# Designing a minibinder against a RimI-like acetylase

Our target was a ribosomal protein S18 acetylase RimI-like enzyme from Pseudomonadota.

Target sequence: MDLTHRLGHRPLTPDDLDLVCRHRAAMFHESGRPEDAIASMAAPFRDWLAPRLADGRYFGFVLEDADDAAVAGIGLMEIDWPPHPAHPGESRRGYVLNVYVEPTHRRRGLARRLMDLAEAEFRRRGVAYAILHATAAGRPLYEQAGWAPTTEMAKALT

Starting binder sequence: SEEESEEFEREVELAKELADKYDDPDDFTDELERRLKEAGVSEARIDALAEMFYYIRAEAKDKEEAKEKMDELEKRVLSR

The predicted pose of the binder on its target:
Amino acid sequence: MDLTHRLGHRPLTPDDLDLVCRHRAAMFHESGRPEDAIASMAAPFRDWLAPRLADGRYFGFVLEDADDAAVAGIGLMEIDWPPHPAHPGESRRGYVLNVYVEPTHRRRGLARRLMDLAEAEFRRRGVAYAILHATAAGRPLYEQAGWAPTTEMAKALT
Amino acid sequence: SEEESEEFEREVELAKELADKYDDPDDFTDELERRLKEAGVSEARIDALAEMFYYIRAEAKDKEEAKEKMDELEKRVLSR
């Protein structure tokens, strides 16, 4: 196994459609979401994702091992948002989603590398403010990287 | 809480001890995982701690810089 801090990275391409779908399902499974809800999401997510990968509205990175096998990934978007005191001159926020590291490659700083790549890319695009929805297990990692909790509230309407 | 702060302080001191003993980030993290498991730390917390400390150890130029960064992290976390 290669030393994990030596892994290469590359941007997502439309050929990564199946990979991103797998990462999202795996992420939700491990966070404790019901399997039937994850299964019900699969086709709608794929249909939603395909055009967005094709036109670049969904972007991100993959980390690869020495055999060019994907071992970790991260999704990024810019989402429409009214100007807000956190980003007064911007009508958008960066959004991080589908952060996933294969079990065999965990505990080796790969999630942090993906977050660093994400932040650098948002800065390159001039994005002023970014959000994500952390699992309980992931929260310390995001806080170490400088992310902070906010006041978001959620309610199921069904 | 004061209990959570004391737990984190112990985890940082362990990470600093292991940074002295292991130059290779993989060896450092393998031992960290083993010691945290022995102390009864949950797998989810071990995942988070190992990720944080691996990154520090791997990115630092030497063990002294690694320990300095671990102290900085501790101060930042405990001041919140």

All the structures and binding effects that follow were predicted by computation, and none was measured.

## Helices 2 and 3 of the binder

The first mutant carried R45Y, in binder helix 3, and it was predicted to be tolerated. The arginine had held no steady contact with the target. The tyrosine lay against target P140, and binder R80 picked up a salt bridge to target E143. Aromatic rings often pair well with proline, but these contacts brought no clear gain, so the starting design remained the current lead.

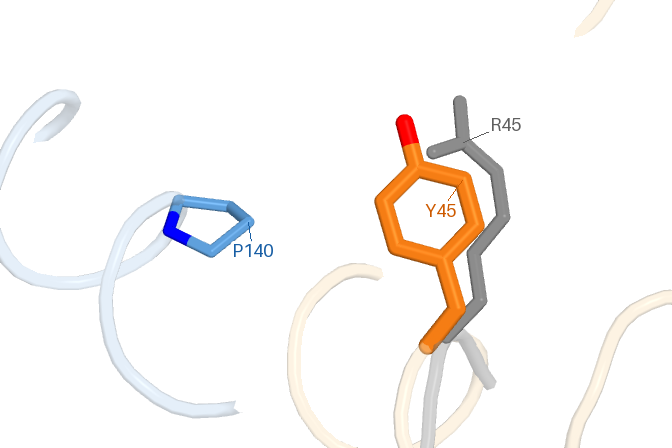
R45Y beside target P140, with the old side chain in gray, the new one in orange and the target in blue. Each close-up shows one of several predicted models, with close polar atoms joined by dashes; the text follows the consensus of the predictions, so the two can differ.

Next came D47Q, Y55D and I56N together in helix 3, a combination predicted to be severely damaging. Binder D47 had formed a salt bridge with target R107, Y55 had rested on target R112 and hydrogen-bonded to D116, and I56 had grazed target Q144. The mutant could not be placed reliably. Losing the salt bridge and putting an acid near D116 were both plausible causes, but could not be separated.

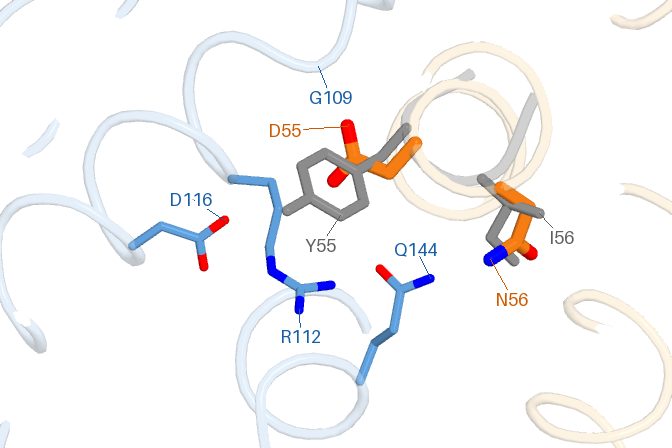
Y55D and I56N laid onto the earlier design's pose, with target G109, R112, D116 and Q144.

For I46R, D47E and E51T, on the same helix, the prediction was harmful. Binder I46 and D47 had both engaged target R107, while E51 had hydrogen-bonded to the target backbone from R107 through A111. No dependable binding arrangement emerged. Threonine may have been unable to replace those bonds, or the new arginine may have repelled R107.

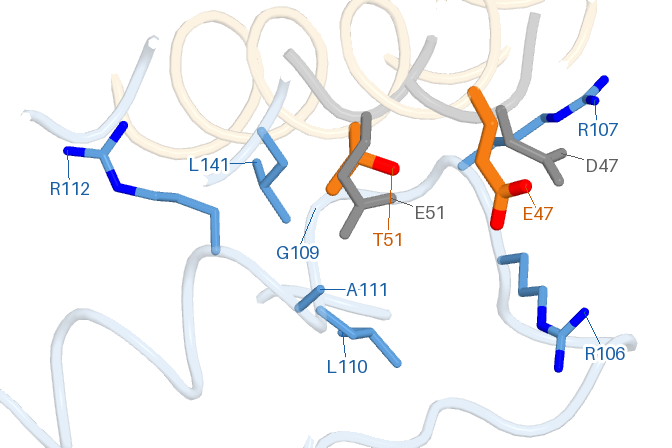
E51T and D47E, with target R106, R107 and G109 through R112.

T29V, in helix 2, was predicted to be harmless. The threonine had sat against target R107 and R108, and the similarly sized valine only brushed them. Apparently neither the hydroxyl nor the closer contact mattered much. The starting design was still the current lead.

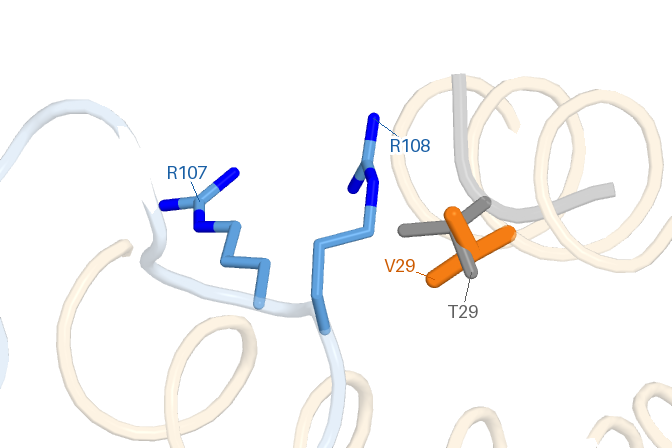
T29V next to target R107 and R108.

## Around target A137 and P140, and along binder helix 3

A mutant combining R45Y and A48S in helix 3 with L73W in helix 4 was predicted to be advantageous. Binder Y45 met target A137 and P140, where arginine had found no steady partner. S48 kept the alanine's contact with P140 and added a hydrogen bond to the backbone of A137. W73 reached both target P140 and Q144, whereas leucine had reached only Q144.

Elsewhere, binder L49 joined in around the proline, and binder D47 gained a salt bridge to target R106. Enclosing P140 probably helped, though this mutant alone could not apportion the credit. It became the current lead, and all three mutations were carried forward.

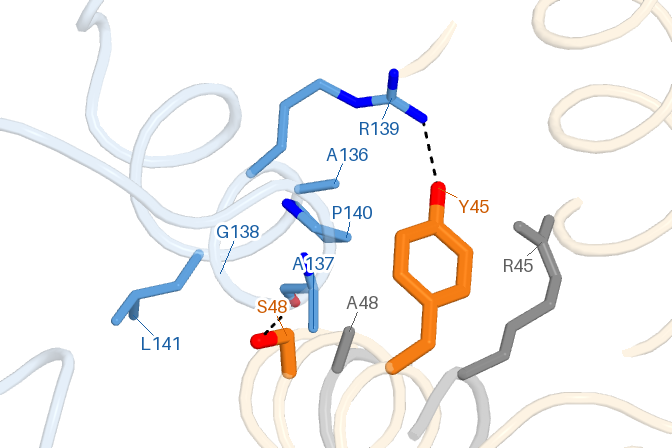
A48S and R45Y, with the target stretch from A136 to L141.

On that background, A44E in helix 3 was predicted to be harmful. The alanine had only skimmed target A137, and glutamate made fuller contact. However, the salt bridge from binder D47 to target R106 disappeared, as did the contacts of binder L49 and M52 with target P140 and R112, respectively. Binder D26 also came near the like charge of target D2. The larger residue may have shifted the binder, at a cost that new contacts from binder Y54 and Y55 did not repay.

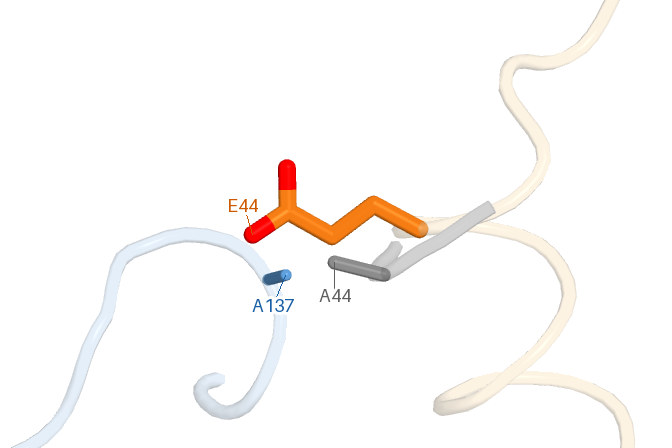
A44E beside target A137.

I46Y, L49V and E59R, all in helix 3, were together predicted to be very harmful. In the current lead, I46 had leaned on target R107, L49 had touched target P140, and E59 had just reached target H5. The mutant had no trustworthy placement. Changing the size of the side chains at R107 and P140 could have spoiled the fit, but no single mutation could be blamed.

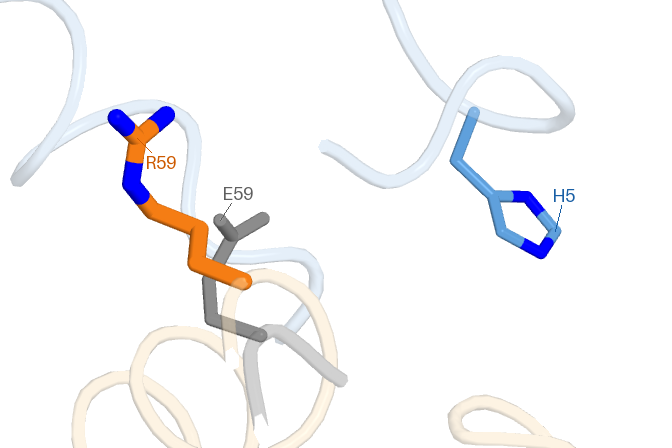
E59R near target H5.

Back at position 44, A44M came out as damaging in the prediction. Where alanine had lightly touched target A137, methionine left the binder without a reliable position. Since a charged and a nonpolar replacement had both fared worse, the likely problem was size.

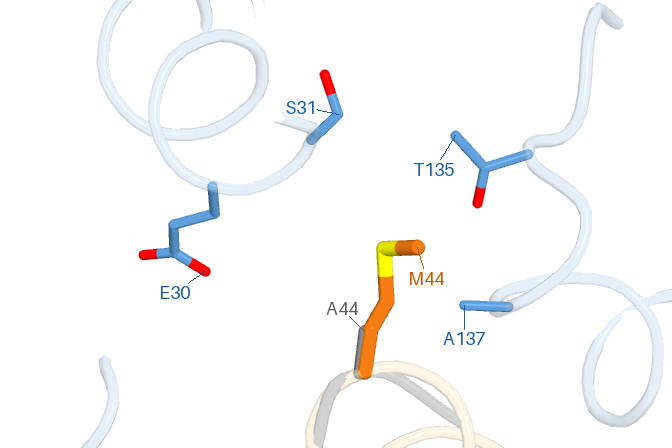
A44M laid onto the earlier design's pose, with target E30, S31, T135 and A137.

One residue along, Y45W was predicted to be harmful. Tyrosine had covered target A137 and P140, while tryptophan lay against P140 and Q144. Binder S48 lost its hydrogen bond to A137, D47 its salt bridge to target R106, and L49 its contact with P140. The bigger ring seemed to pull its neighbours out of place, and Y45 stayed.

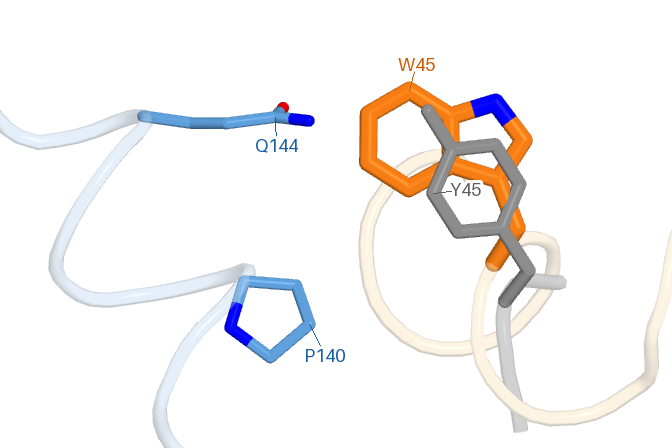
Y45W with target P140 and Q144, the old binder laid onto the new pose.

R80L, in the loop that ends the binder, was predicted to be tolerated. Arginine had touched target A148, and leucine touched target E143 instead. This looked like an even trade at a position with no strong need for charge, and the current lead was unchanged.

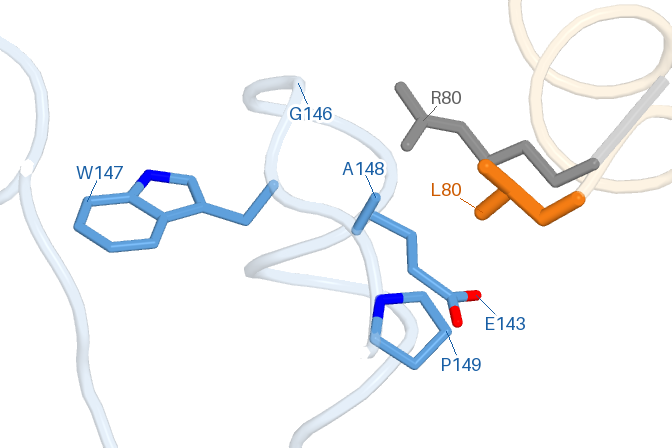
R80L, with target E143 and G146 through P149.

S48A restored the original alanine in helix 3, and this was predicted to be damaging. Contact with target P140 survived, but the hydrogen bond to the backbone of target A137 went with the hydroxyl, and binder E51 no longer nestled against target R107. Here we had one of the three earlier mutations in isolation, and it suggested that the serine made a contribution of its own. S48 was kept.

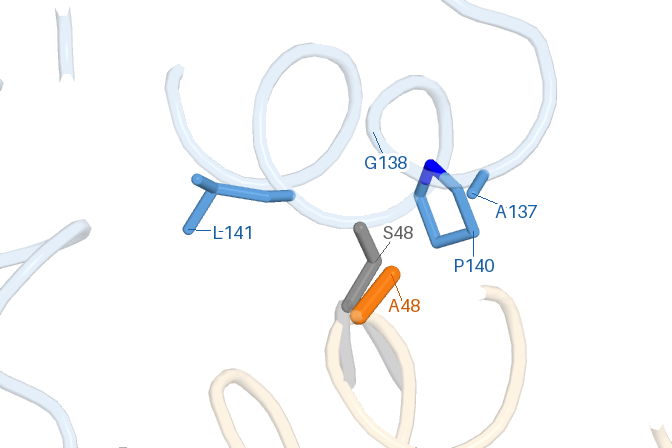
S48A among target A137, G138, P140 and L141.

## Charged residues across the binder

In helix 4, R76N was predicted to be harmless. The arginine had hydrogen-bonded to the backbone of target Q144, and the shorter asparagine made no lasting contact. A bond from a long, flexible side chain may have been worth little here. With nothing gained, the current lead kept R76.

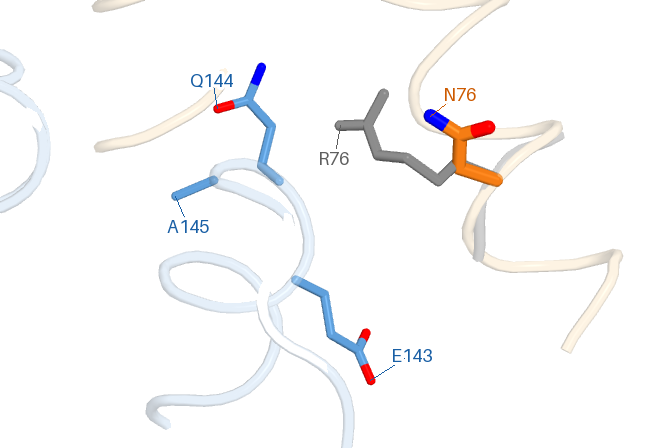
R76N near target E143, Q144 and A145.

E43R, in helix 3, was predicted to be highly damaging. The glutamate had held target R107 through both a salt bridge and a backbone hydrogen bond, and after the charge reversal no convincing complex was found. Most likely, attraction had turned into repulsion beside the target's arginine-rich loop. Because this mutation came alone, it made a good case for keeping the acid.

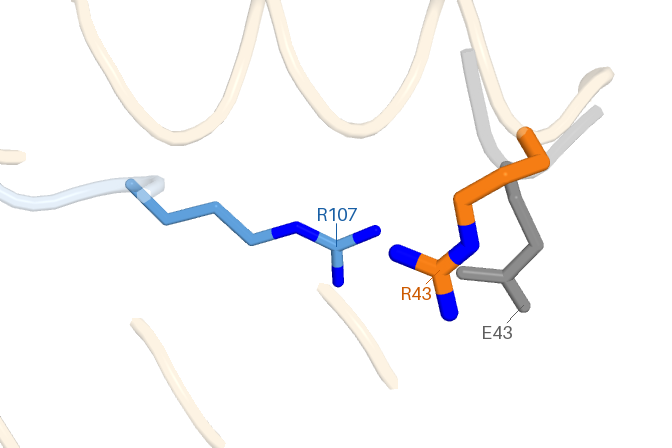
E43R laid onto the earlier design's pose, with target R107.

Over in helix 1, the prediction for E4T was neutral. Neither glutamate nor threonine made a steady contact with the target, as we might expect for a position outside the interface. The mutation was not carried forward.

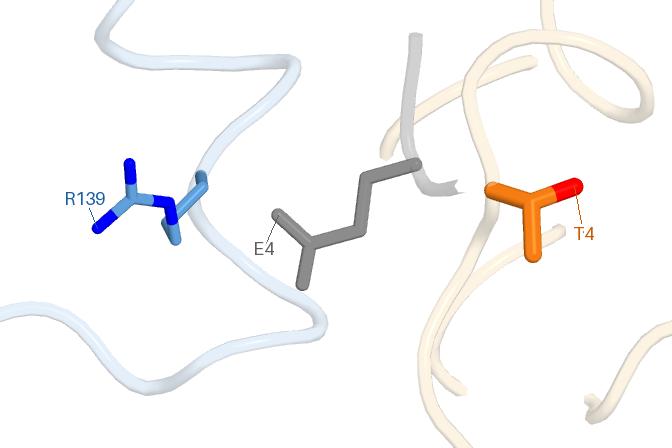
E4T shown with target R139.

## The middle of binder helix 3

Y55W was predicted to be tolerated. The tyrosine had lain along target R112 and hydrogen-bonded to target D116. Tryptophan gave up that bond but spread across target G109, R112 and R113. The broader contact may have offset the lost bond, and the current lead retained its tyrosine.

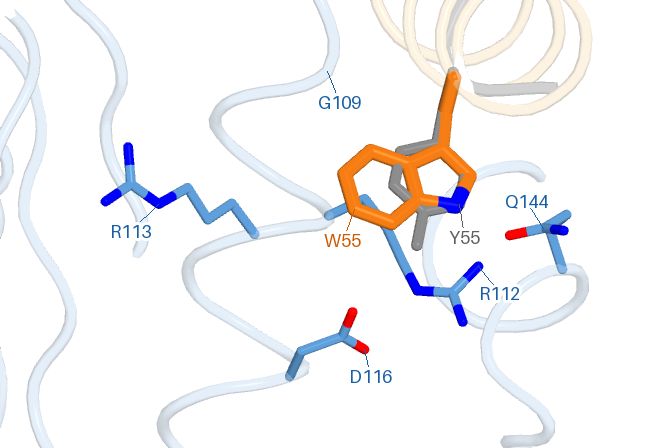
Y55W, with target G109, R112, R113, D116 and Q144.

Then came M52A, which was predicted to be strongly advantageous. Methionine had contacted target R112, L141 and Q144, and alanine kept only Q144. Meanwhile, binder S48 gained a hydrogen bond to the backbone of target G138, and binder R80 came against target P149.

Why would a smaller side chain do better? One reading was that methionine had acted as a wedge, and that alanine, which also suits a helix, let the surfaces settle together. This mutant became the current lead.

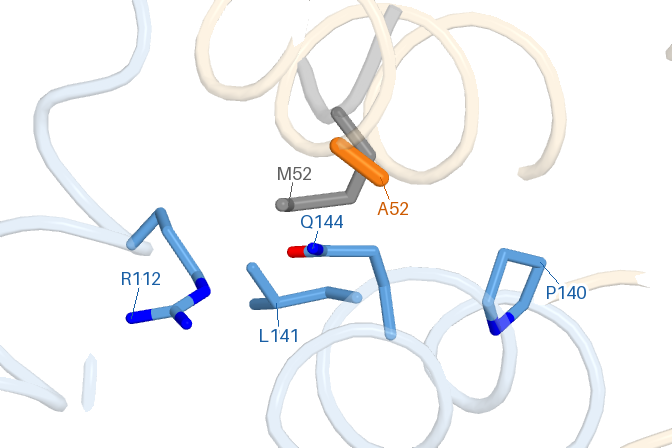
M52A among target R112, P140, L141 and Q144.

With A52 in place, S48H was predicted to be harmful. By now the serine was hydrogen-bonding to the backbone of target A137, G138 and L141. Histidine touched those residues but bonded only to A137, and it lost the contact with target P140. A new contact between binder V77 and target E143 did not compensate. Taken with the alanine result, this suggested a site for a small hydroxyl group, and serine stayed.

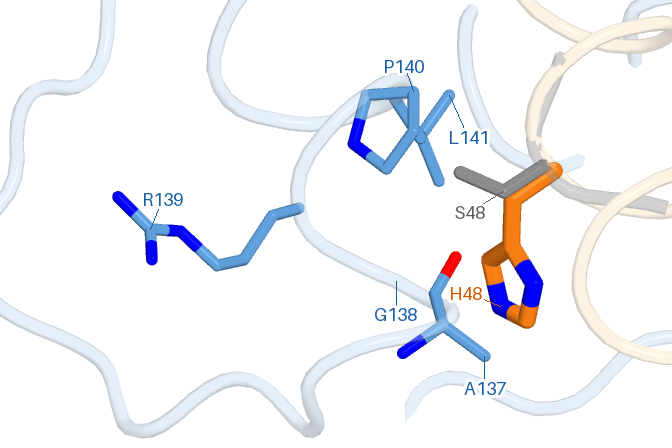
S48H, with target A137 through L141.

E51D shortened an acidic side chain by one carbon, and it was predicted to be helpful. Glutamate had hydrogen-bonded to the backbone of target R107, G109, L110 and A111. Aspartate let go of R107 and bonded from G109 through R112, staying snug against G109 and A111.

This stretch begins a target helix, where exposed backbone NH groups and the positive end of the helix dipole favor a negative charge. The shorter acid probably seated its carboxylate better there, and the mutation was kept.

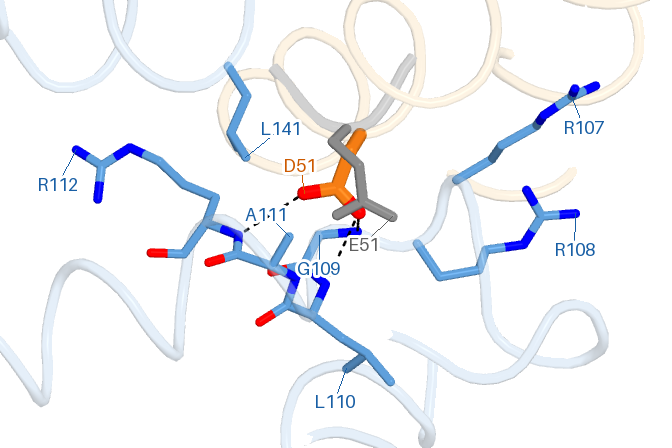
E51D, with target R107 through R112 and L141.

## The whole interface

The best design overall carried R45Y, A48S, E51D, M52A and L73W. It had a confidently modelled interface and was predicted to bind far better than the starting design.

Final binder sequence: SEEESEEFEREVELAKELADKYDDPDDFTDELERRLKEAGVSEAYIDSLADAFYYIRAEAKDKEEAKEKMDEWEKRVLSR

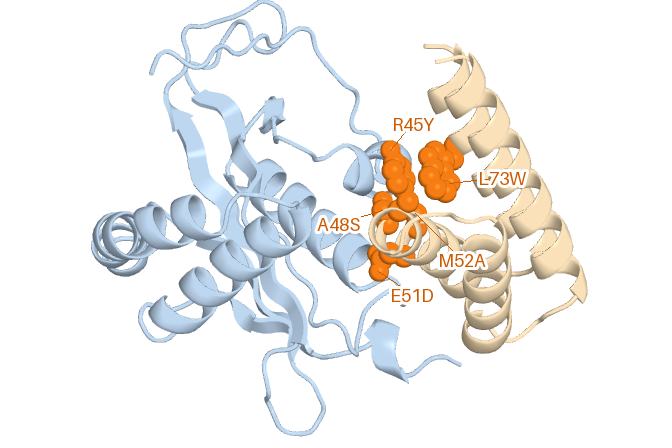
The whole final complex, with the target in pale blue, the binder in pale orange and the side chains that differ from the start as orange spheres.

So what did this target want from a binder? The predictions favored short polar side chains that met its backbone: aspartate at binder position 51 for target G109 through R112, and serine at 48 for target A137, G138 and L141. Nearby, they favored a small residue, alanine, at binder positions 44 and 52.

They also favored acids facing the target's R106 to R108 loop. The evidence was clearest for binder E43, with D26, D30, E33 and D47 forming further salt bridges. Target P140 was surrounded by the aromatic and nonpolar side chains of binder Y45, L49 and W73, although their separate benefits were not established. At binder position 55, either tyrosine or tryptophan served against target R112, and positions 4, 29, 76 and 80 each accepted the substitution tried.

The things to avoid in the binder, on these predictions, were a positive charge at 43, long side chains at 44 or 52, tryptophan at 45, and either losing the hydroxyl or adding bulk at 48.